# Side-chain changes in a nanobody against a Ruminococcus protein

The target is a conserved domain protein from Ruminococcus, or possibly one domain of it.

Target sequence: MCRKAGIKADRFTAALAKAVRGYEEVPISEIKRRIEAGEFILQGNITDGEVLKRLLSLYGKFTAEGLECQLYAGDEPCEVQYFKNLLESYKETEEWTEYIMDIEARENDEE

Starting nanobody, numbered sequentially along the chain: QGQLVESGGGLVQPGGSLRLSCADAGDSFRFFNMAWYRQAPGKERELVARILVPGFPRYADFVKGRFTISRDNAKSTLYLQMNSLKPEDTAMYYCARIPDFETGEKYWGQGTRVTVSA

In silico complex, binder last:
Amino acid sequence: MCRKAGIKADRFTAALAKAVRGYEEVPISEIKRRIEAGEFILQGNITDGEVLKRLLSLYGKFTAEGLECQLYAGDEPCEVQYFKNLLESYKETEEWTEYIMDIEARENDEE
Amino acid sequence: QGQLVESGGGLVQPGGSLRLSCADAGDSFRFFNMAWYRQAPGKERELVARILVPGFPRYADFVKGRFTISRDNAKSTLYLQMNSLKPEDTAMYYCARIPDFETGEKYWGQGTRVTVSA
Repeated sequence: MCRKAGIKADRFTAALAKAVRGYEEVPISEIKRRIEAGEFILQGNITDGEVLKRLLSLYGKFTAEGLECQLYAGDEPCEVQYFKNLLESYKETEEWTEYIMDIEARENDEE
Repeated sequence: QGQLVESGGGLVQPGGSLRLSCADAGDSFRFFNMAWYRQAPGKERELVARILVPGFPRYADFVKGRFTISRDNAKSTLYLQMNSLKPEDTAMYYCARIPDFETGEKYWGQGTRVTVSA
């Protein structure tokens, strides 16, 4: 899937820049440019659970600092709960897939 | 969020088919896990099928391949295709929106009645 997840914020702060740089090696000036241009501050593949976790963490930090921010699925605004639901869905599917693959691998080894 | 309205229930002979629909009036349908439950007279409401975002179906064991849950996000509508119906499938069928999987909180529709009888 090529669909992206992302986050935007309404203004630049040092706290925001510090939080973003915890996840991405990017100059502070580029973070400021993204915010002022209305671009995504951080983005990644929506099917990547680690991307979703980073975005949720940033959302929590931004809102705790009193910033206005918005999560996106593609270009569509979405709620925190959607990303949490996606993470739960991916976890459930991954556990089932890994379980099946482990069984098949053991059967092959016994042959 | 928006109201859930089920439709498509009715009277059908054993072995027949029905397609249930659940229209979500809200504008956030695609973000929610959705489910079908049923309740026969004198019994507890039970899960029939659920569809996890972004579109992963799960079924109760008694379904045994006879039912198919699906969603159309463009129409904000949830479906349940029921084939090979049996008298024991007779029940009120309820659509449910599940905003938070961890809490288990559910938002219910009004239900649609399915009767499987000769």

All structures and binding outcomes here come from prediction, and none has been measured.

## 1. N33L, V53H and D100Y

Problem: The starting nanobody is the first working design. How do the changes N33L, V53H and D100Y affect it?

Solution: Predicted affinity is far lower, so none is kept. Originally, binder Val53 rests against target Tyr82, Asn85 and Leu86, Asp100 meets target Gln81, and Asn33 grazes the surface. The mutant cannot be placed reliably, so its contacts are unknown. Histidine may be too large for the valine's site, though either other change could contribute.

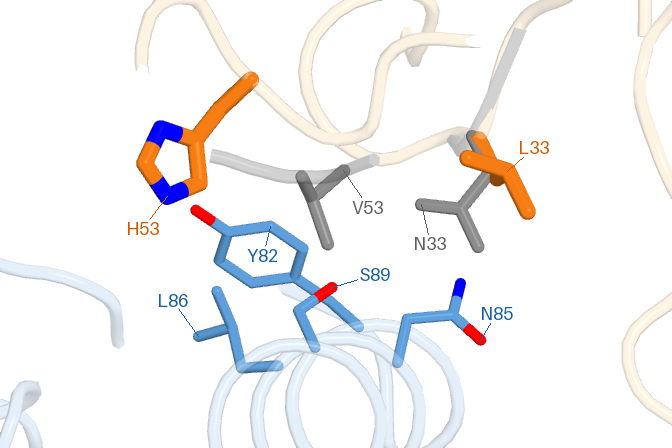
V53H and N33L overlaid on the earlier pose, with old side chains gray, new ones orange, and target Tyr82, Asn85, Leu86 and Ser89 blue. Only one of the repeated predictions is pictured each time, with dashes for its possible hydrogen bonds; the text goes by what most predictions agree on, which may be fewer bonds.

## 2. R50T and P99Q

Problem: What happens when the binder takes R50T and P99Q?

Solution: Computed binding goes up, and both changes enter the working design. Binder Arg50 gives up a salt bridge with target Glu92, and Thr50 finds no lasting partner. Binder Pro99 has a backbone hydrogen bond to target Asn85, whereas Gln99 only brushes target Gln81. Binder Asp100 also stops packing against Gln81. These losses do not explain the gain.

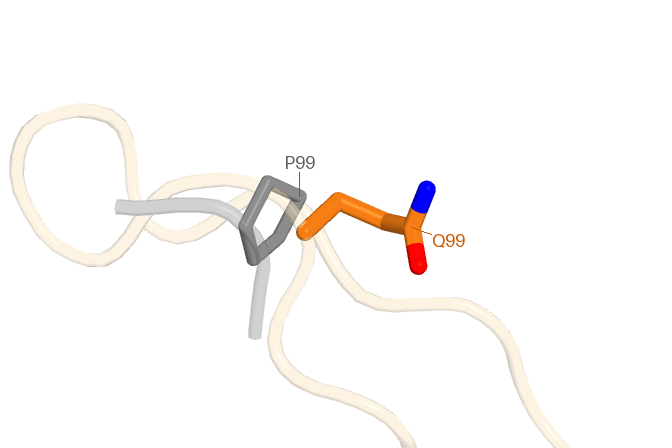
P99Q, with no target residue near enough to be drawn.

## 3. F32Y, P54I and F101L

Problem: How does a mutant carrying F32Y, P54I and F101L compare with the working design?

Solution: It is more likely to bind, by the model, and all three changes are carried forward. Binder Phe32 hardly reaches target Asn85, but Tyr32 lies against target Glu79 and Gln81 and hydrogen-bonds to Glu79. Binder position 54 trades target Trp96 for Ser89. Of Phe101's target partners, Lys84, Asn85 and Glu88, Leu101 keeps only Glu88, and binder Val53 loses its backbone bond to Ser89. Pairing a tyrosine hydroxyl with a carboxylate plausibly helps, but that change is not tested alone.

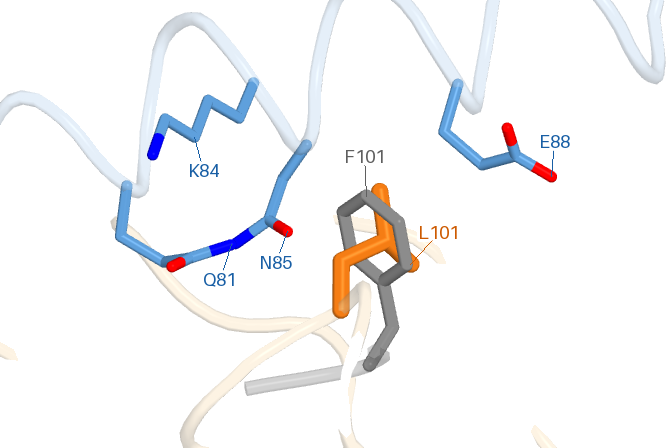
F101L beside target Gln81, Lys84, Asn85 and Glu88.

## 4. F31Y, L52A and E105S

Problem: Which way does computed binding move with F31Y, L52A and E105S?

Solution: It goes down sharply, and the working design stands. Binder Tyr31 keeps most of Phe31's contacts, exchanging packing against target Glu76 for a hydrogen bond to the backbone of Pro77. Binder Ala52 scarcely reaches target Ser89, which Leu52 covers, and binder Phe56 leaves target Thr93. Position 105 has no stable contact in either form. The smaller side chain at 52 or the added hydroxyl at 31 may be responsible.

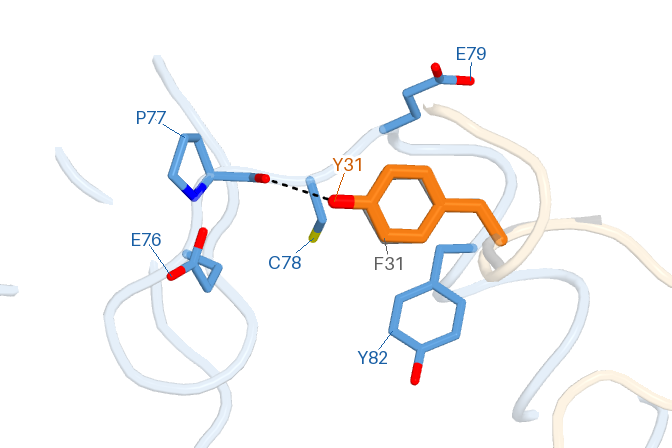
F31Y among target Glu76, Pro77, Cys78, Glu79 and Tyr82.

## 5. L52N and L101P

Problem: What is the effect of L52N together with L101P?

Solution: Predicted affinity is higher, and this mutant becomes the working design. Where binder Leu52 simply leans on target Ser89, Asn52 hydrogen-bonds to both Ser89 and Glu92. Binder Pro101 gives up the leucine's packing against target Glu88 and just skims Gln81, while binder Phe56 loses target Thr93. An amide seems to suit the polar Ser89 and Glu92 better than a hydrocarbon does, although the proline may share the credit.

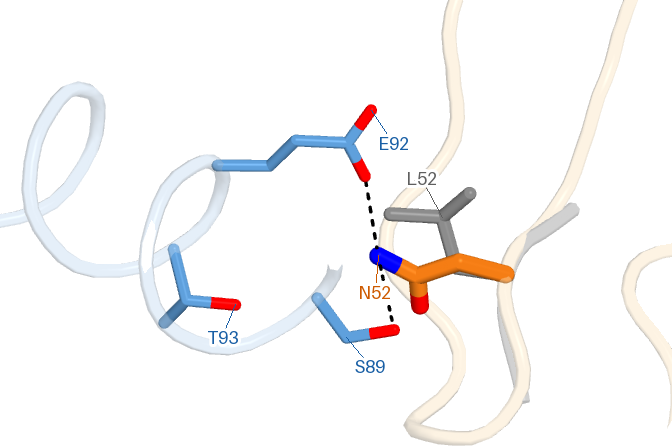
L52N beside target Ser89, Glu92 and Thr93.

## 6. Y32W and V53T

Problem: How does the binder fare with Y32W and V53T?

Solution: It is much less likely to bind, by the model, and both changes are dropped. Binder Trp32 still covers target Glu79 and Gln81 but lacks the tyrosine's hydrogen bond, and binder Ser28 and Phe31 also let go of Glu79. Binder Thr53 gains a hydrogen bond to target Ser89 but packs only against Tyr82, losing Asn85 and Leu86. The new bond apparently cannot repay the losses at both sites.

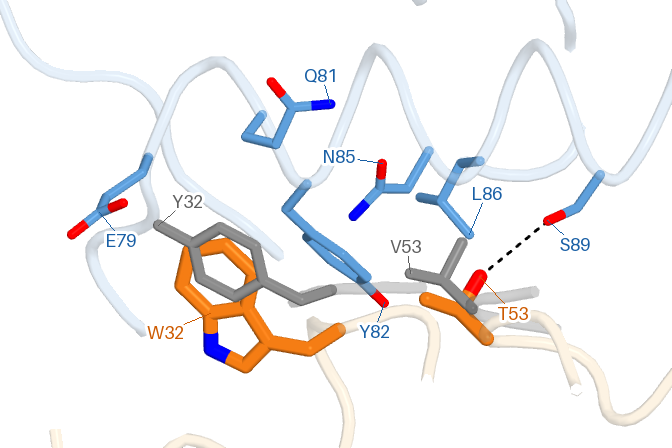
V53T and Y32W with target Glu79, Gln81, Tyr82, Asn85, Leu86 and Ser89.

## 7. F31L and N33Q

Problem: What do F31L and N33Q do to predicted affinity?

Solution: It is far lower, so the working design stays. Binder Leu31 holds target Tyr82 and Asn85 but misses Cys78 and Glu79, which the phenylalanine reaches. Binder Ser28 and Tyr32 lose Glu79 too, although Val53 regains its backbone bond to target Ser89. Position 33 merely shifts a faint contact from target Asn85 to Glu92. The ring at 31 may help seat the whole CDR1 loop.

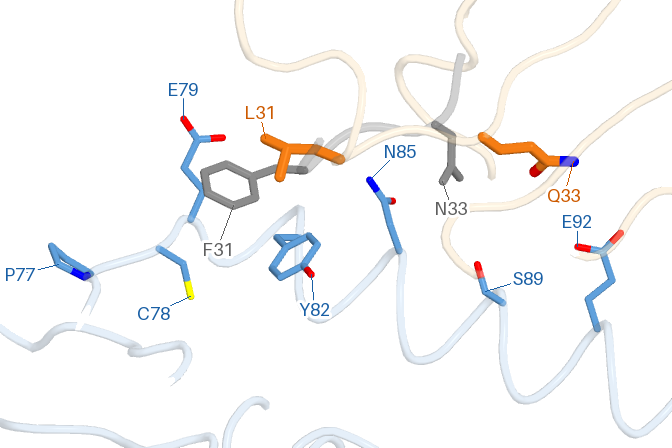
F31L and N33Q near target Cys78, Glu79, Tyr82, Asn85 and Glu92.

## 8. F31Y, N52A and P57T

Problem: What follows from combining F31Y, N52A and P57T?

Solution: Computed binding falls steeply, and the mutant is set aside. No dependable pose emerges to show its contacts. Alanine cannot make the side-chain hydrogen bonds that binder Asn52 offers target Ser89 and Glu92, and tyrosine adds a hydroxyl where binder Phe31 meets target Cys78, Glu79 and Tyr82. Binder Pro57 has no regular target partner, but replacing it could loosen CDR2.

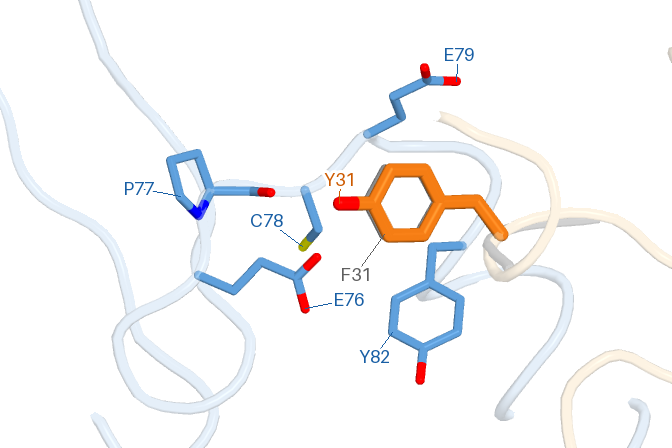
F31Y overlaid on the earlier pose, by target Glu76, Pro77, Cys78, Glu79 and Tyr82.

## 9. N33L, I54M and F56K

Problem: Where does a mutant with N33L, I54M and F56K stand against the working design?

Solution: Its predicted affinity is much lower, and it is not kept. Binder Leu33 sits more firmly on target Asn85 than Asn33 does, but CDR2 loses contact. Binder Ile54 lies against target Ser89 and Tyr90, and Phe56 against target Glu92 and Trp96, whereas Met54 and Lys56 make only glancing contacts. Binder Asn52 also loses its bond to Ser89. The two flexible side chains probably pack less well here.

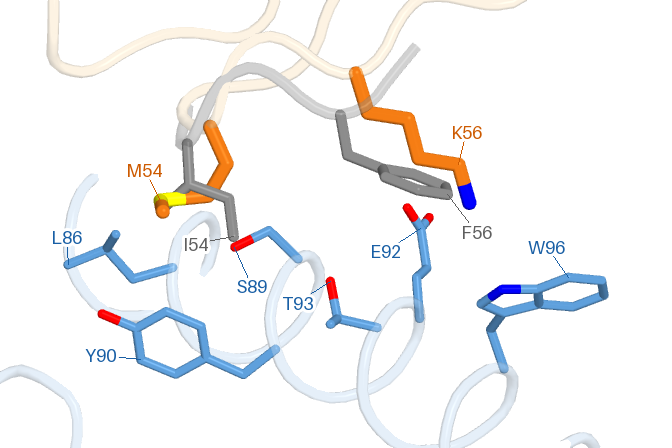
I54M and F56K with target Leu86, Ser89, Tyr90, Glu92, Thr93 and Trp96.

## 10. F31H and V53L

Problem: How do F31H and V53L affect the chance of binding?

Solution: By the model, binding is far less likely, so neither is adopted. Binder His31 keeps target Tyr82 and Asn85 but loses Cys78 and Glu79. Binder Ser28 loses its bond to Glu79, Tyr32 loses its packing, and Arg30 comes near the like charge of target Arg3. Binder Leu53 retains the valine's partners and adds a backbone bond to target Ser89, so the visible damage centers on CDR1.

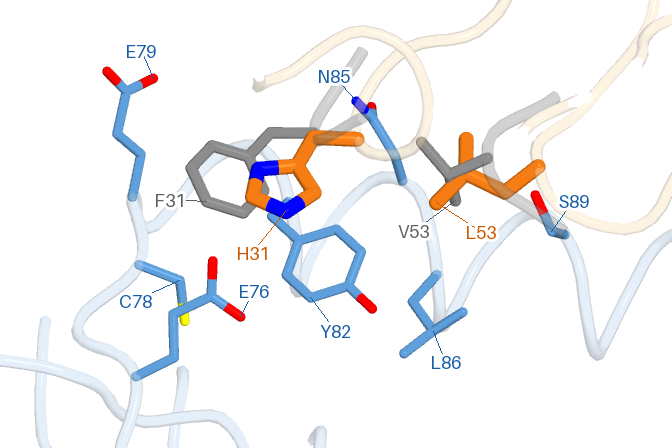
F31H and V53L near target Cys78, Glu79, Tyr82, Asn85, Leu86 and Ser89.

## 11. N33Y, I54R and F56Y

Problem: What results from N33Y, I54R and F56Y?

Solution: Computed binding is about level, and the working design is retained. Unlike the lightly engaged Asn33, binder Tyr33 lies against target Asn85, Glu88 and Glu92 and hydrogen-bonds to Glu92 and the Ser89 backbone. Binder Arg54 keeps the isoleucine's partners, adds target Leu86, and hydrogen-bonds to Ser89 and Thr93. However, binder Tyr56 loses the packing against target Glu92 and Trp96, and Asn52 its bond to Ser89. Gains and losses may cancel.

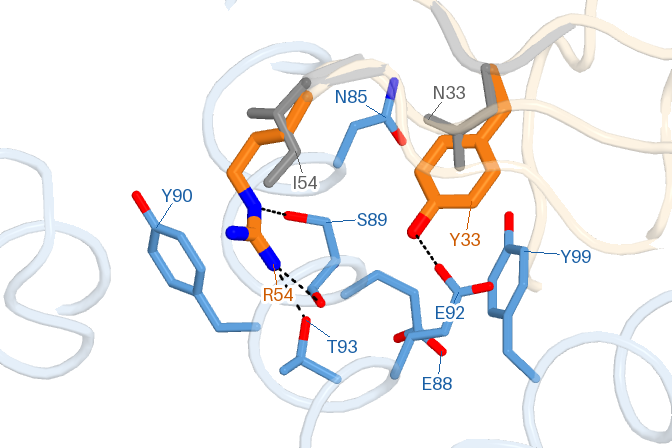
I54R and N33Y, with the old binder overlaid on the new pose, near target Asn85, Glu88, Ser89, Tyr90, Glu92 and Thr93.

## 12. V53M and P101W

Problem: How does the working design respond to V53M and P101W?

Solution: Predicted affinity is far lower, and both changes are discarded. Beforehand, binder Val53 nestles among target Tyr82, Asn85 and Leu86, while Pro101 only grazes target Gln81. The mutant has no trustworthy pose. Both replacements are larger, so crowding is possible, but no contacts are available to confirm it.

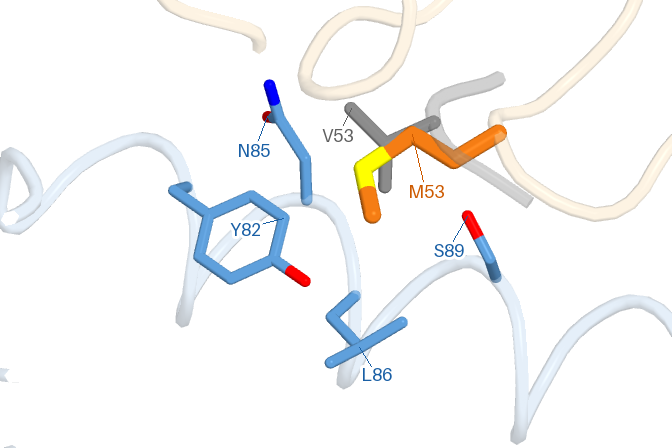
V53M beside target Tyr82, Asn85, Leu86 and Ser89.

## 13. F31L, Y32W and N52D

Problem: What does the model make of F31L, Y32W and N52D?

Solution: This mutant is much less likely to bind, by the model, and goes no further. Binder Leu31 loses target Cys78, Trp32 loses target Glu79, and Asp52 holds target Ser89 but not Glu92, perhaps through charge repulsion. The pose shifts: binder Arg30 moves its salt bridge from target Glu76 to Glu79, and binder Ser28 and Val53 each shed a contact. New contacts from binder Asn33 and Ile54 to target Asn85 and Met1, respectively, seem not to compensate.

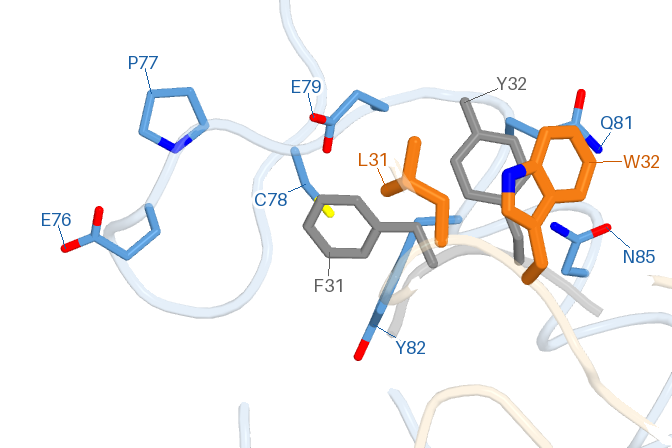
F31L and Y32W near target Glu76, Cys78, Glu79, Gln81, Tyr82 and Asn85.

## 14. Y32F, N52Y and F56M

Problem: Does computed binding change with Y32F, N52Y and F56M?

Solution: It goes down a long way, leaving the working design in place. Without the hydroxyl, binder Phe32 loses target Glu79, as do binder Ser28 and Phe31. Binder Tyr52 lies across target Glu88, Ser89 and Glu92 without the asparagine's hydrogen bonds, and Met56 keeps only light contacts, none with target Trp96. Binder Pro101 gains Glu88, but added packing appears a poor substitute for what is lost.

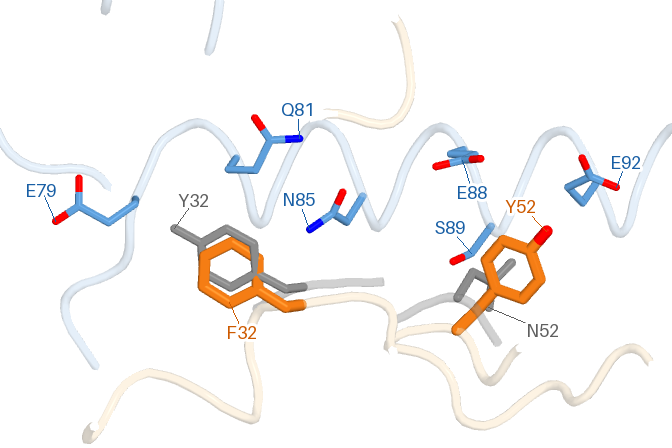
N52Y and Y32F with target Glu79, Gln81, Asn85, Glu88, Ser89 and Glu92.

## 15. Y32L and N52Y

Problem: What if N52Y is paired with Y32L, leaving binder Phe56 alone?

Solution: Predicted affinity is again far lower, and the pair is rejected. Binder Leu32 only brushes target Asn85, and binder positions 28, 31 and 32 all lose target Glu79. Tyr52 again trades hydrogen bonds for packing, while binder Asn33 and Pro101 pick up target Glu88. Since Phe56 is intact, changing the hydrogen-bonding residues at 32 and 52 seems sufficient for a large loss.

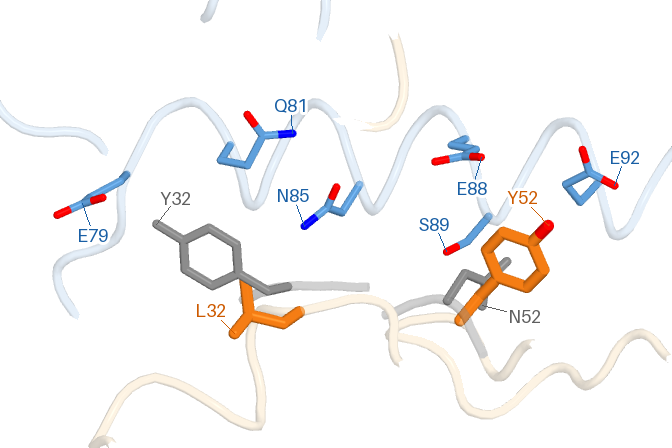
N52Y and Y32L with target Glu79, Gln81, Asn85, Glu88, Ser89 and Glu92.

## 16. S28R and F31Y

Problem: How does a mutant with S28R and F31Y fare?

Solution: Computed binding goes down, so neither change is kept. Binder Arg28 turns the serine's hydrogen bond with target Glu79 into a salt bridge. Binder Tyr31 adds hydrogen bonds to target Glu76 and the Pro77 backbone but stops packing against Glu79. The contacts do not readily explain the decline, though stripping water from these polar groups may cost more than the new bonds return.

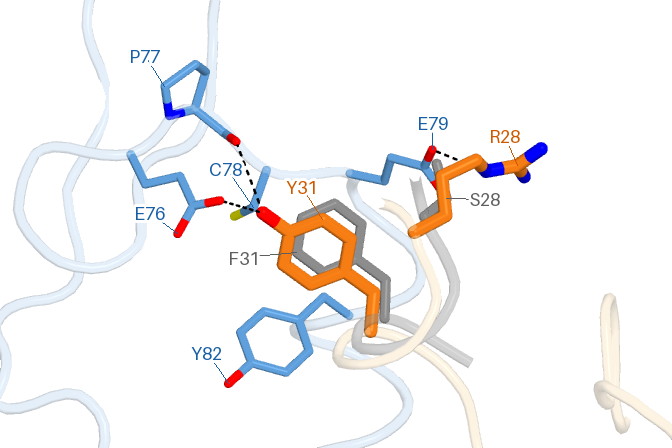
F31Y and S28R by target Glu76, Pro77, Cys78, Glu79 and Tyr82.

## 17. S28N and V53I

Problem: What comes of S28N and V53I?

Solution: By the model, the mutant is far less likely to bind, and the working design holds. Binder Asn28 barely reaches target Glu79, losing the serine's hydrogen bond. Binder Ile53 has the same partners as valine, yet Asn52 loses its bond to target Ser89 and Phe31 slips off Glu79. Even slightly larger side chains may displace their neighbors.

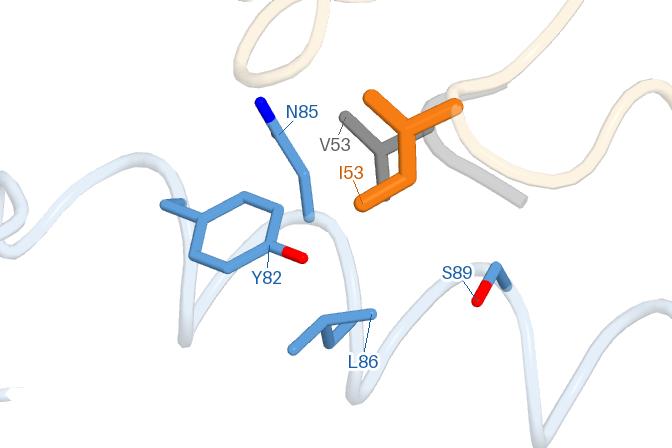
V53I beside target Tyr82, Asn85, Leu86 and Ser89.

## 18. V53N and I54Y

Problem: How do V53N and I54Y affect predicted affinity?

Solution: It is much lower, and the changes are left out. In the working design, binder Val53 and Ile54 together cover target Tyr82, Asn85, Leu86, Ser89 and Tyr90. The mutant's placement is too uncertain to assign contacts. A polar amide at 53 may suit the nonpolar faces of Tyr82 and Leu86 poorly, or the rigid ring at 54 may not fit.

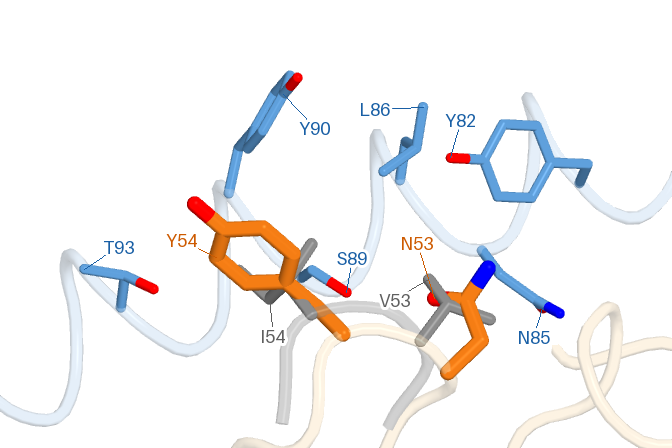
V53N and I54Y with target Tyr82, Asn85, Leu86, Ser89, Tyr90 and Thr93.

## The best design and what the predictions favor

Mutant 5 is the best overall, carrying F32Y, R50T, L52N, P54I, P99Q and F101P relative to the start. Its predicted affinity is far higher than the starting nanobody's, and its interface is modelled with moderate confidence.

Final sequence: QGQLVESGGGLVQPGGSLRLSCADAGDSFRFYNMAWYRQAPGKERELVATINVIGFPRYADFVKGRFTISRDNAKSTLYLQMNSLKPEDTAMYYCARIQDPETGEKYWGQGTRVTVSA

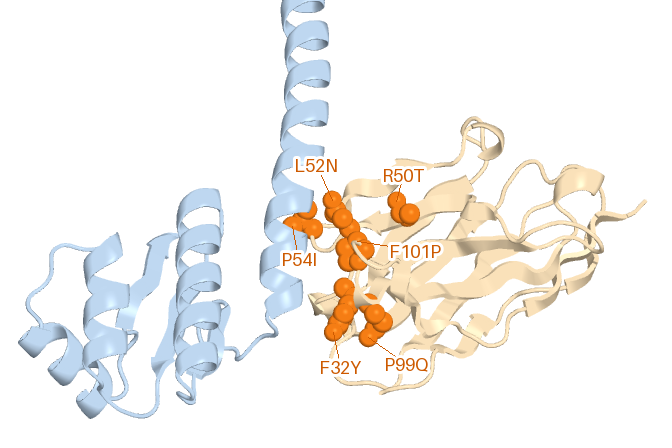
The whole final complex, with the target pale blue, the binder pale orange, and side chains that differ from the start as orange spheres.

The predictions favor a binder that uses CDR1 and CDR2 to hold the target's loop from Glu76 to Glu79 and its helical stretch from Gln81 to Trp96. Every mutant combines changes, so preferences at single positions are inferences.

In CDR1, they favor Ser28 and Tyr32 as hydrogen-bond donors to target Glu79, with the plain aromatic ring of Phe31 against target Cys78, Glu79 and Tyr82. In CDR2, they favor a small neutral amide, Asn52, bridging target Ser89 and Glu92, and a compact nonpolar Val53 against target Tyr82, Asn85 and Leu86. Binder Ile54 and Phe56 extend the packing to target Tyr90 and Trp96, although arginine and tyrosine there are tolerated alongside Tyr33. Binder Arg30 and Arg58, never varied, form salt bridges with target Glu76 and Glu92, respectively. CDR3 makes little direct contact.

The predictions argue against replacing binder Phe31 or Val53, since computed binding falls in every mutant that does so, even with a similar side chain. They also disfavor giving up the hydrogen bonds at positions 32 and 52, even for extra packing elsewhere.